Mutating a minibinder against protein-L-isoaspartate O-methyltransferase

The target is protein-L-isoaspartate O-methyltransferase from Gammaproteobacteria.

Target sequence: MPELNLDKARYNMAWQQIRPWDVFDDRVLQVMQDVPREQFVPHAYRSLAFSDTRIPLGHGQVMMEPKLEARMLQSLAVKPSDQVLEVGTGSGFVTACLAALGNSVVSYDIYEALVKTAEEKLALQAANNIHLHLGNAFLADLPEGGFDAIAVTGSLPRYDDRLERLLAPEGRLFMIIGESPVMEATLITRHGDEFVQDFLFETDLAPLELLPEPSGFTF

Starting binder sequence: SKEEEYKEIMEVANELFDELLEKLEDVDENFIKEHLNMIKSFLKLFFNLENLDEMFDEVLEKAGGDKEKMAEELKKLREEVEKKAKEEHEKN

The two are predicted to dock like this:
Amino acid sequence: MPELNLDKARYNMAWQQIRPWDVFDDRVLQVMQDVPREQFVPHAYRSLAFSDTRIPLGHGQVMMEPKLEARMLQSLAVKPSDQVLEVGTGSGFVTACLAALGNSVVSYDIYEALVKTAEEKLALQAANNIHLHLGNAFLADLPEGGFDAIAVTGSLPRYDDRLERLLAPEGRLFMIIGESPVMEATLITRHGDEFVQDFLFETDLAPLELLPEPSGFTF
Amino acid sequence: SKEEEYKEIMEVANELFDELLEKLEDVDENFIKEHLNMIKSFLKLFFNLENLDEMFDEVLEKAGGDKEKMAEELKKLREEVEKKAKEEHEKN
Repeated sequence: MPELNLDKARYNMAWQQIRPWDVFDDRVLQVMQDVPREQFVPHAYRSLAFSDTRIPLGHGQVMMEPKLEARMLQSLAVKPSDQVLEVGTGSGFVTACLAALGNSVVSYDIYEALVKTAEEKLALQAANNIHLHLGNAFLADLPEGGFDAIAVTGSLPRYDDRLERLLAPEGRLFMIIGESPVMEATLITRHGDEFVQDFLFETDLAPLELLPEPSGFTF
Repeated sequence: SKEEEYKEIMEVANELFDELLEKLEDVDENFIKEHLNMIKSFLKLFFNLENLDEMFDEVLEKAGGDKEKMAEELKKLREEVEKKAKEEHEKN
């Protein structure tokens, strides 16, 4: 691939894609630029690191468009003291963003190749608050009320209430619900013993996979 | 330089078109839509080409599911993109 001026592309991502799509949180705009997105994109697609597009990760999985990632981060309103759960590690880019915004990040993916690649990329970021796990977060032994923010980075065909119990008081859960081509980005907020769902915007996102692909057939 | 940058941008765009054309017989419509969006989105990082969204959206419609027509429409799109990008580059 030809050598490109990534600084100009990074600026255009922030100010011509992300900000115009109703992202005004300065911390989110900053973290989207400070975390080196080009290092998380598969090598074959590195020239597209700042493009307004999905990027294939393998296993039918994609990196979200930067503007969708930024809207999710803004909606979650992550604070420096927040304990964060990410469901769907993917490339590790959002994981790094969440780690920069919050206190700690626990992140799950069912694809071993994605977890290993993300682990390698995240080690280069000098972050000590990231805990990656191979597995299905819906089945994991996670503490009730343990997370201030939960980011689900793949879509679900319908609302699944199993993650609500993990929300701390006033915790926020971001989910994209529905089927292609039009899904609903939804924020679930805990208020005492109640969970309030707020519609945010329409979008389209690859389905969250909850079962690992077969690694191969061995007899 | 601006000329070197322009050449590098167009080389990337052309490689993306080449990959799509090379794989066209072996891929489904969703793959084609995703790759067209990758090309369009890449170009939008660097250019403000007139009618770019419409140009890209029409490719699938004009081809009507025919792979030979799809290849023809992709080549036409590539030529039109190159023309518009060159015109914009020379204006600036």

All structures and outcomes here are computed predictions, and none has been confirmed by experiment.

Trial 1 changes the binder's E to Y at position 8 and S to E at position 41. E8, on the first helix, rests against target P2, while S41, on the second, hydrogen-bonds to the backbone of target D52. The pair ranks worse than the parent, here the starting design, and cannot be placed reliably. A glutamate beside target D52 may be repelled, though either mutation could be responsible.

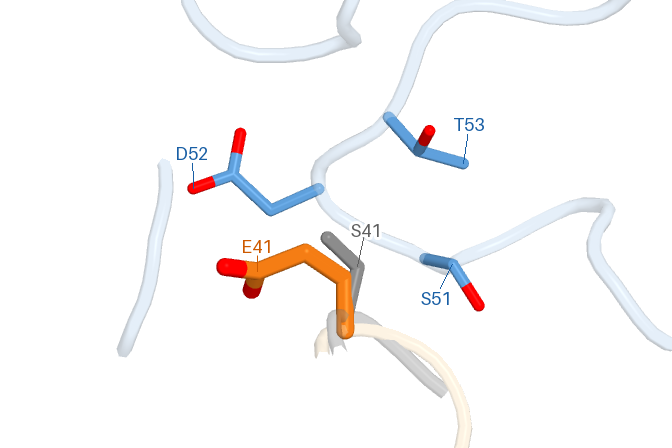
S to E at position 41, old side chain gray and new orange, with target S51, D52 and T53 in blue. Dashes in these pictures mark polar contacts in a single prediction; only those that persist from model to model count as bonds in the text.

Trial 2 makes F to E at position 46, where the ring lies against target A9. Predicted affinity is about the same, so the parent stays. The glutamate finds no lasting partner and the binder shifts, losing contacts with target K8 and T53 while its L16 and E19 pick up target Y45, L48 and A44. These changes may offset each other.

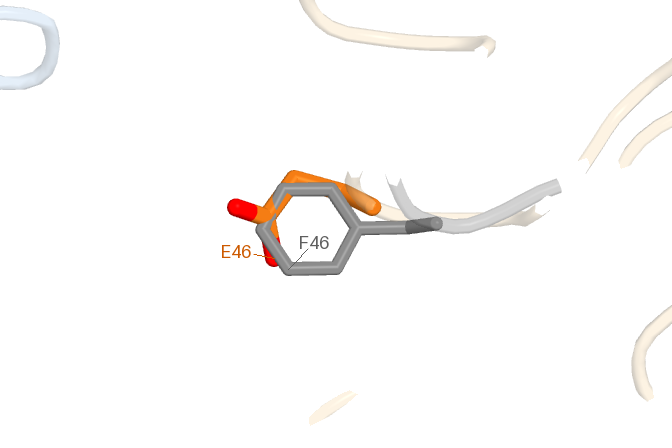
F to E at position 46, with the parent overlaid on the variant's pose and no target residue near enough to draw.

Trial 3 combines E to I at position 5, V to T at 12, L to N at 16 and L to K at 45. E5 forms a salt bridge with target K8, V12 meets target P2, L4 and S47, and L16 grazes target L48. L45 nestles against target A9, N12 and F50. The result is a large predicted loss, with no dependable pose. Making three hydrophobic side chains polar or charged probably spoils their packing.

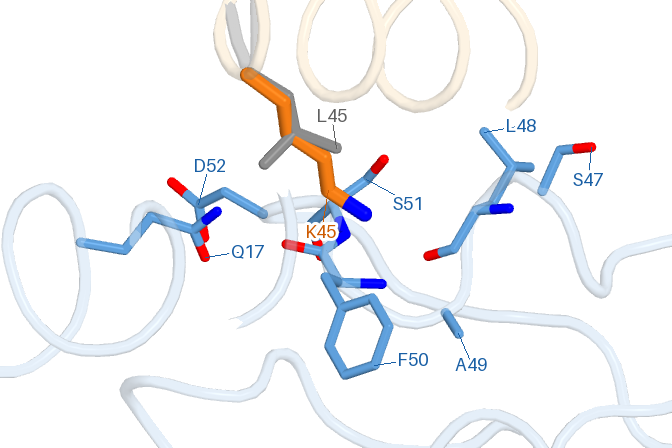
L to K at position 45, overlaid on the parent's pose, near target Q17, F50 and S51.

Trial 4 makes V to P at position 12, L to Q at 16, M to I at 38 and L to Q at 45. It revisits those three side chains and adds M38, which lies across target Y45, L48, T53 and P56. The variant ranks far worse, and its placement is uncertain. Proline may disrupt the first helix, and glutamine is a poor substitute for a packed leucine.

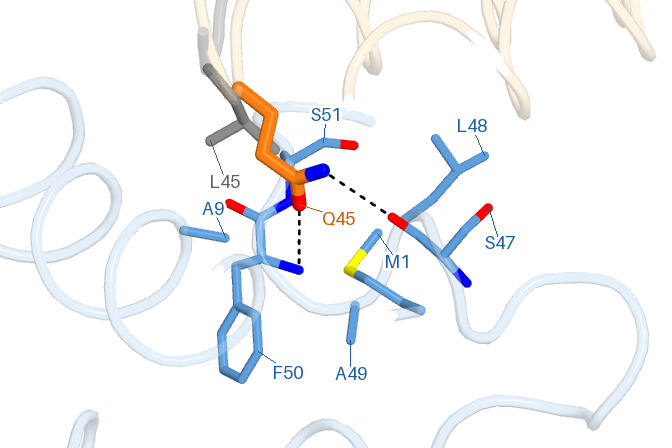
L to Q at position 45, near target A9, F50 and S51.

Trial 5 changes S to E at position 1, a terminal residue with no regular target partner. The ranking holds roughly level and the parent is kept. The glutamate also stays free of the target, which likely explains the indifference.

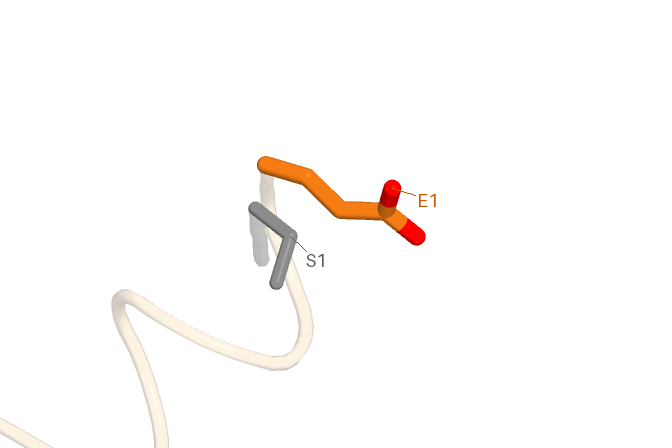
S to E at position 1, with no target residue near enough to draw.

Trial 6 brings E to R at position 11, L to M at 16, M to Q at 38 and S to V at 41. E11 leans on target P2, L16 and M38 adjoin target L48, and S41 bonds to target D52. By the model, this variant is much less likely to bind, and no clear pose emerges. Glutamine may be too polar for the patch under M38, and valine lacks the serine's hydroxyl.

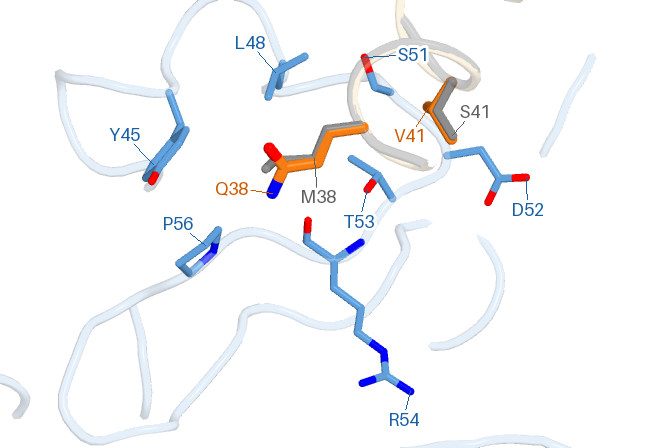
M to Q at position 38 and S to V at 41, overlaid on the parent's pose, with target Y45, L48, D52 and P56.

Trial 7 makes only S to N at position 41, the serine bonded to target D52. Predicted binding is essentially unchanged, and the mutation is not kept. Asparagine preserves the hydrogen bond to the backbone, although binder N37 and M38 lose touch with target T53. A compact polar side chain seems sufficient here.

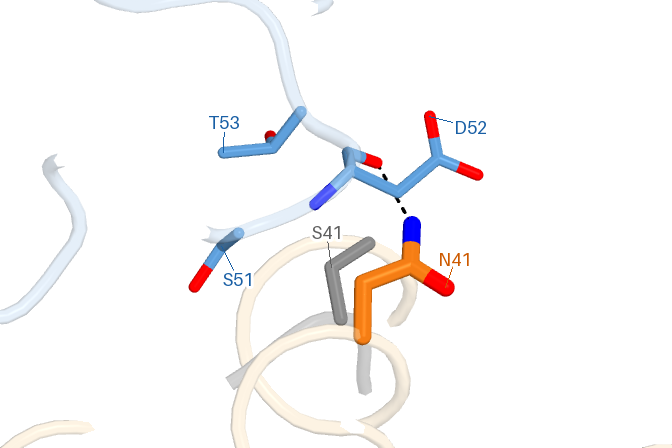
S to N at position 41, with target S51, D52 and T53.

Trial 8 combines E to D at position 5, E to H at 11, F to L at 42 and L to P at 45. The glutamates contact target K8 and P2, F42 sits on target L4 and L48, and L45 on target A9, N12 and F50. Predicted affinity is far lower, with no trustworthy placement. A proline in the second helix and the missing ring are both plausible causes.

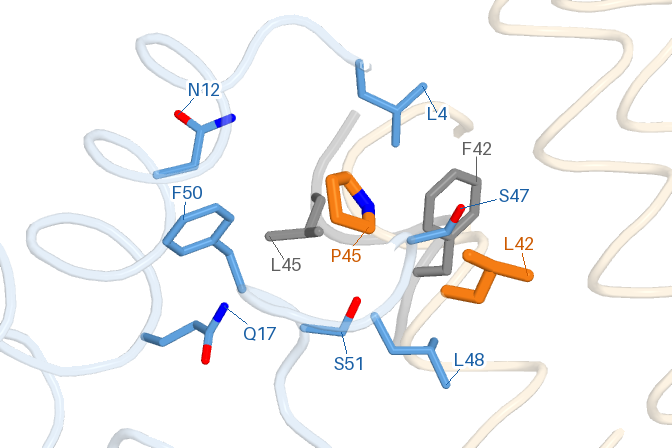
L to P at position 45 and F to L at 42, with target L4, N12, L48 and F50.

Trial 9 makes I to Y at position 9, E to S at 11, N to Y at 37 and L to V at 45. I9 skims target L4, E11 meets target P2, N37 hydrogen-bonds to target T53, and L45 reaches target F50. The set is predicted to weaken binding greatly, leaving the pose unresolved. Valine may fall short of the leucine's contacts, and the tyrosines may crowd their neighbours.

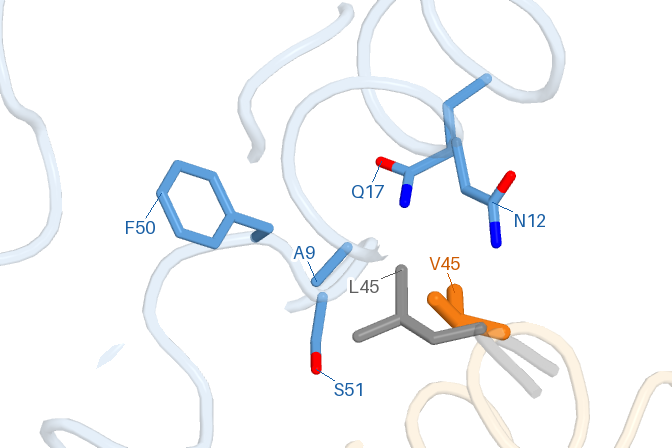
L to V at position 45, overlaid on the parent's pose, with target A9, N12 and F50.

Trial 10 changes F to M at position 42, replacing the ring that spans target L4 and L48. This alone ranks far worse, and the binder has no reliable position. A flexible chain probably cannot supply the broad, rigid surface of phenylalanine.

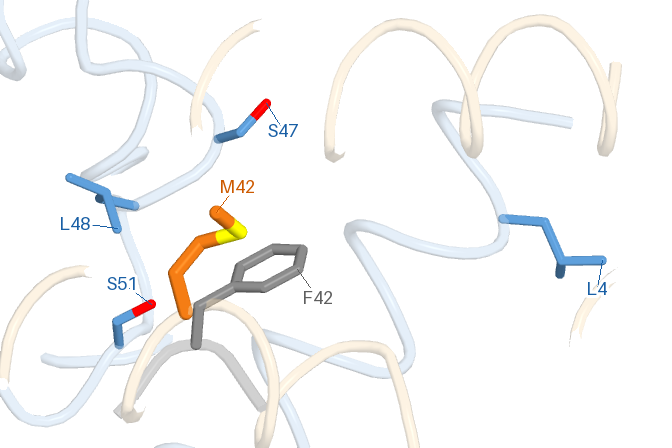
F to M at position 42, with target L4, S47, L48 and S51.

Trial 11 combines E to F at position 8, M to I at 38, S to V at 41 and L to I at 45. Their target partners include P2, Y45, D52 and F50, respectively. A large predicted loss follows, without a convincing pose. Three beta-branched residues may strain the second helix or fit the target poorly, so hydrophobicity alone seems insufficient.

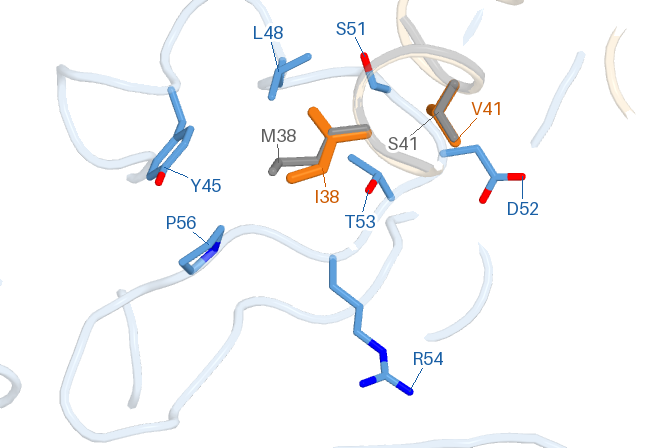
M to I at position 38 and S to V at 41, overlaid on the parent's pose, with target Y45, L48, D52 and P56.

Trial 12 makes E to D at position 8, I to P at 9, V to A at 12 and E to L at 15. All four face the target's N-terminal loop, I9 and E15 only glancingly. The model finds binding much less likely and cannot settle on a placement. Proline may distort the first helix, while alanine offers less surface to target P2 and L4.

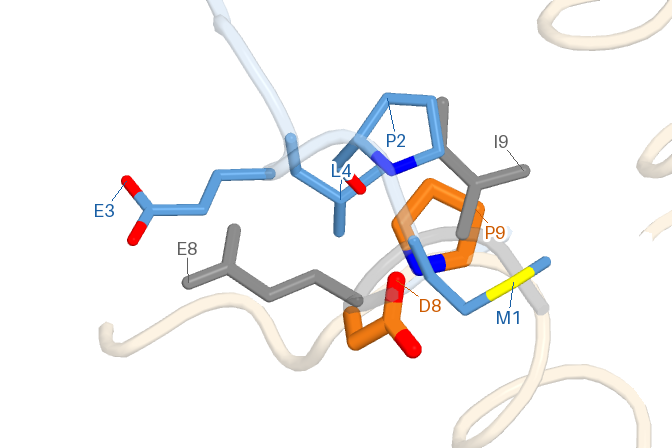
E to D at position 8 and I to P at 9, with target M1, P2, E3 and L4.

Trial 13 changes F to Y at position 46, adding a hydroxyl to the ring beside target A9. It brings a large predicted gain and becomes the parent. The tyrosine lies against target L4 and K8. Elsewhere, binder E34 gains a salt bridge with target R54, N37 bonds to the backbone of target D52, and F42 reaches target S47. Binder E5 loses its salt bridge, and S41 and L45 their hydrogen bonds. Tyrosine may suit a partly exposed site between a leucine and a lysine, though the benefit could also come from the wider rearrangement.

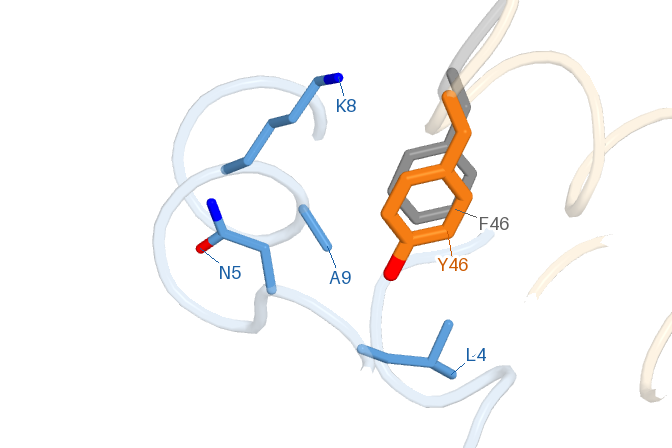
F to Y at position 46, with target L4, N5, K8 and A9.

Trial 14 makes E to F at position 8 and E to D at 34. In this parent E8 touches target M1, E3 and L4, and E34 pairs with target R54. The variant ranks better, and both mutations carry forward. F8 covers the same residues, while the shorter D34 only brushes target T53 and R54. Binder E5 bonds to the backbone of target N5 and L16 meets target Y45, but F42 leaves target L4. Removing a negative charge beside target E3 may help, though neither mutation is tested alone.

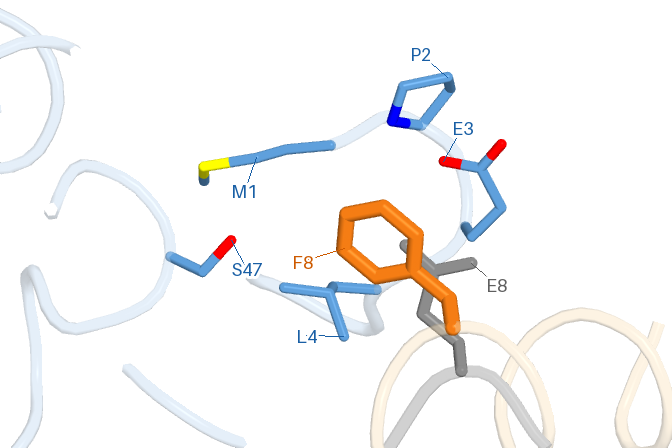
E to F at position 8, with target M1, P2, E3 and L4.

Trial 15 combines F to N at position 8, I to V at 9, E to P at 25 and D back to E at 34. F8 covers target M1, E3 and L4, I9 contacts target L4, E25 sits in a loop without a target partner, and D34 grazes target T53 and R54. Predicted affinity is higher, making this the parent. N8 rests on target P2 and E3 and hydrogen-bonds to the E3 backbone. V9 just skims target L4, and E34 does not regain its salt bridge. Binder E11 and V12 settle onto the target's N-terminal loop, while the contacts of E5 with target N5, V12 with target S47 and L16 with target Y45 lapse. A closer fit to that loop is a plausible reason, but no single mutation can take the credit.

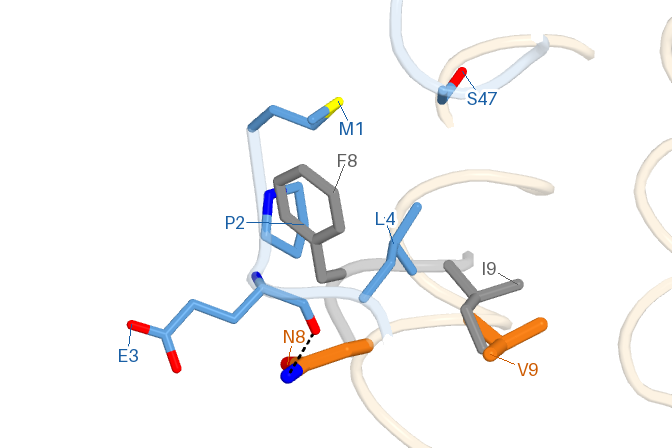
F to N at position 8 and I to V at 9, with target M1, P2, E3 and L4.

Trial 16 makes F to T at position 42, whose ring now touches target L4, S47 and L48. It ranks far worse, with no credible pose. Threonine is probably too small and polar to bridge the two leucines.

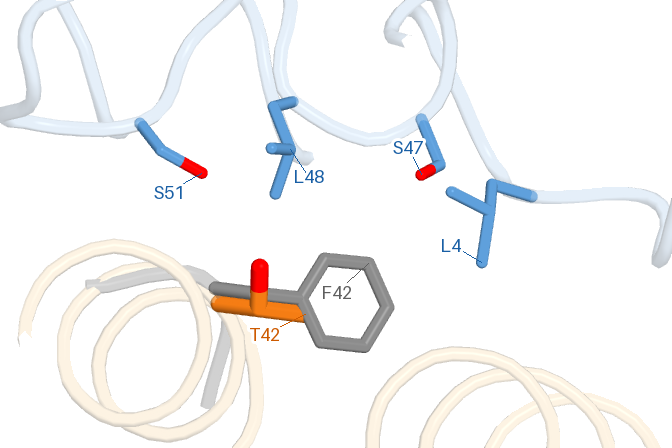
F to T at position 42, with target L4, S47, L48 and S51.

Trial 17 replaces the same ring, repeating F to M at position 42 in the current parent. It is predicted to weaken binding sharply. Methionine holds target L48 but loses L4 and S47, although binder V12 picks up target S47. This suggests that the ring matters because it joins two separate stretches of the target.

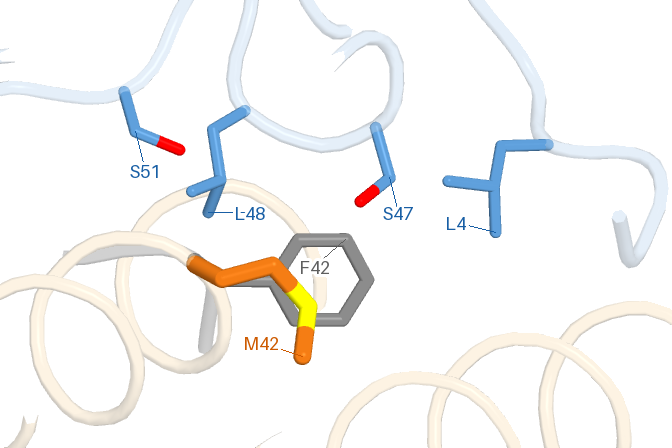
F to M at position 42, with target L4, S47, L48 and S51.

The best design comes from trial 15. It ranks far better than the start and has a confidently predicted interface. It carries E to N at position 8, I to V at 9, E to P at 25 and F to Y at 46.

Final binder sequence: SKEEEYKNVMEVANELFDELLEKLPDVDENFIKEHLNMIKSFLKLYFNLENLDEMFDEVLEKAGGDKEKMAEELKKLREEVEKKAKEEHEKN

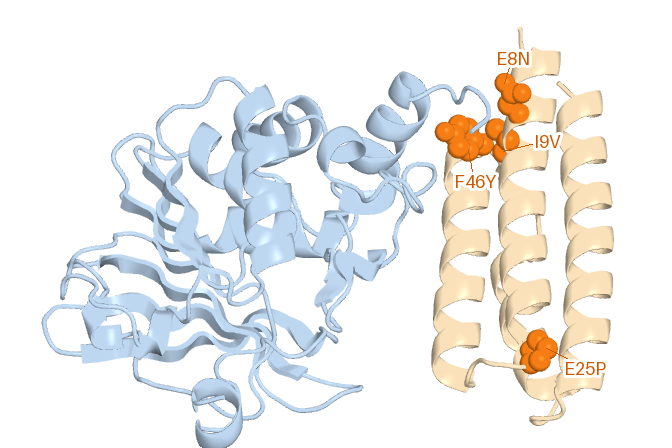
The final complex, target pale blue and binder pale orange, with side chains that differ from the start as orange spheres.

The predictions favor a binder whose second helix presents M38, F42 and L45 as a hydrophobic ridge. M38 covers target Y45, L48, T53 and P56, F42 spans target L4, S47 and L48, and L45 meets target A9, F50 and S51. The case for phenylalanine is firmest, since positions 38 and 45 change only alongside others. Tyrosine at 46 gives the one large gain traceable to a single mutation, although it is not among the final design's steady contacts.

Around that ridge, the predictions favor compact polar residues: asparagines at 8 and 37 bonding to the backbone of target E3 and D52, and serine or asparagine at 41. On the first helix, E11 and V12 lie against target P2, with V12 also reaching target L4. The predictions argue against losing the ring at 42 and, less certainly because the mutations come in groups, against prolines within the helices and polar or beta-branched replacements at 38 and 45.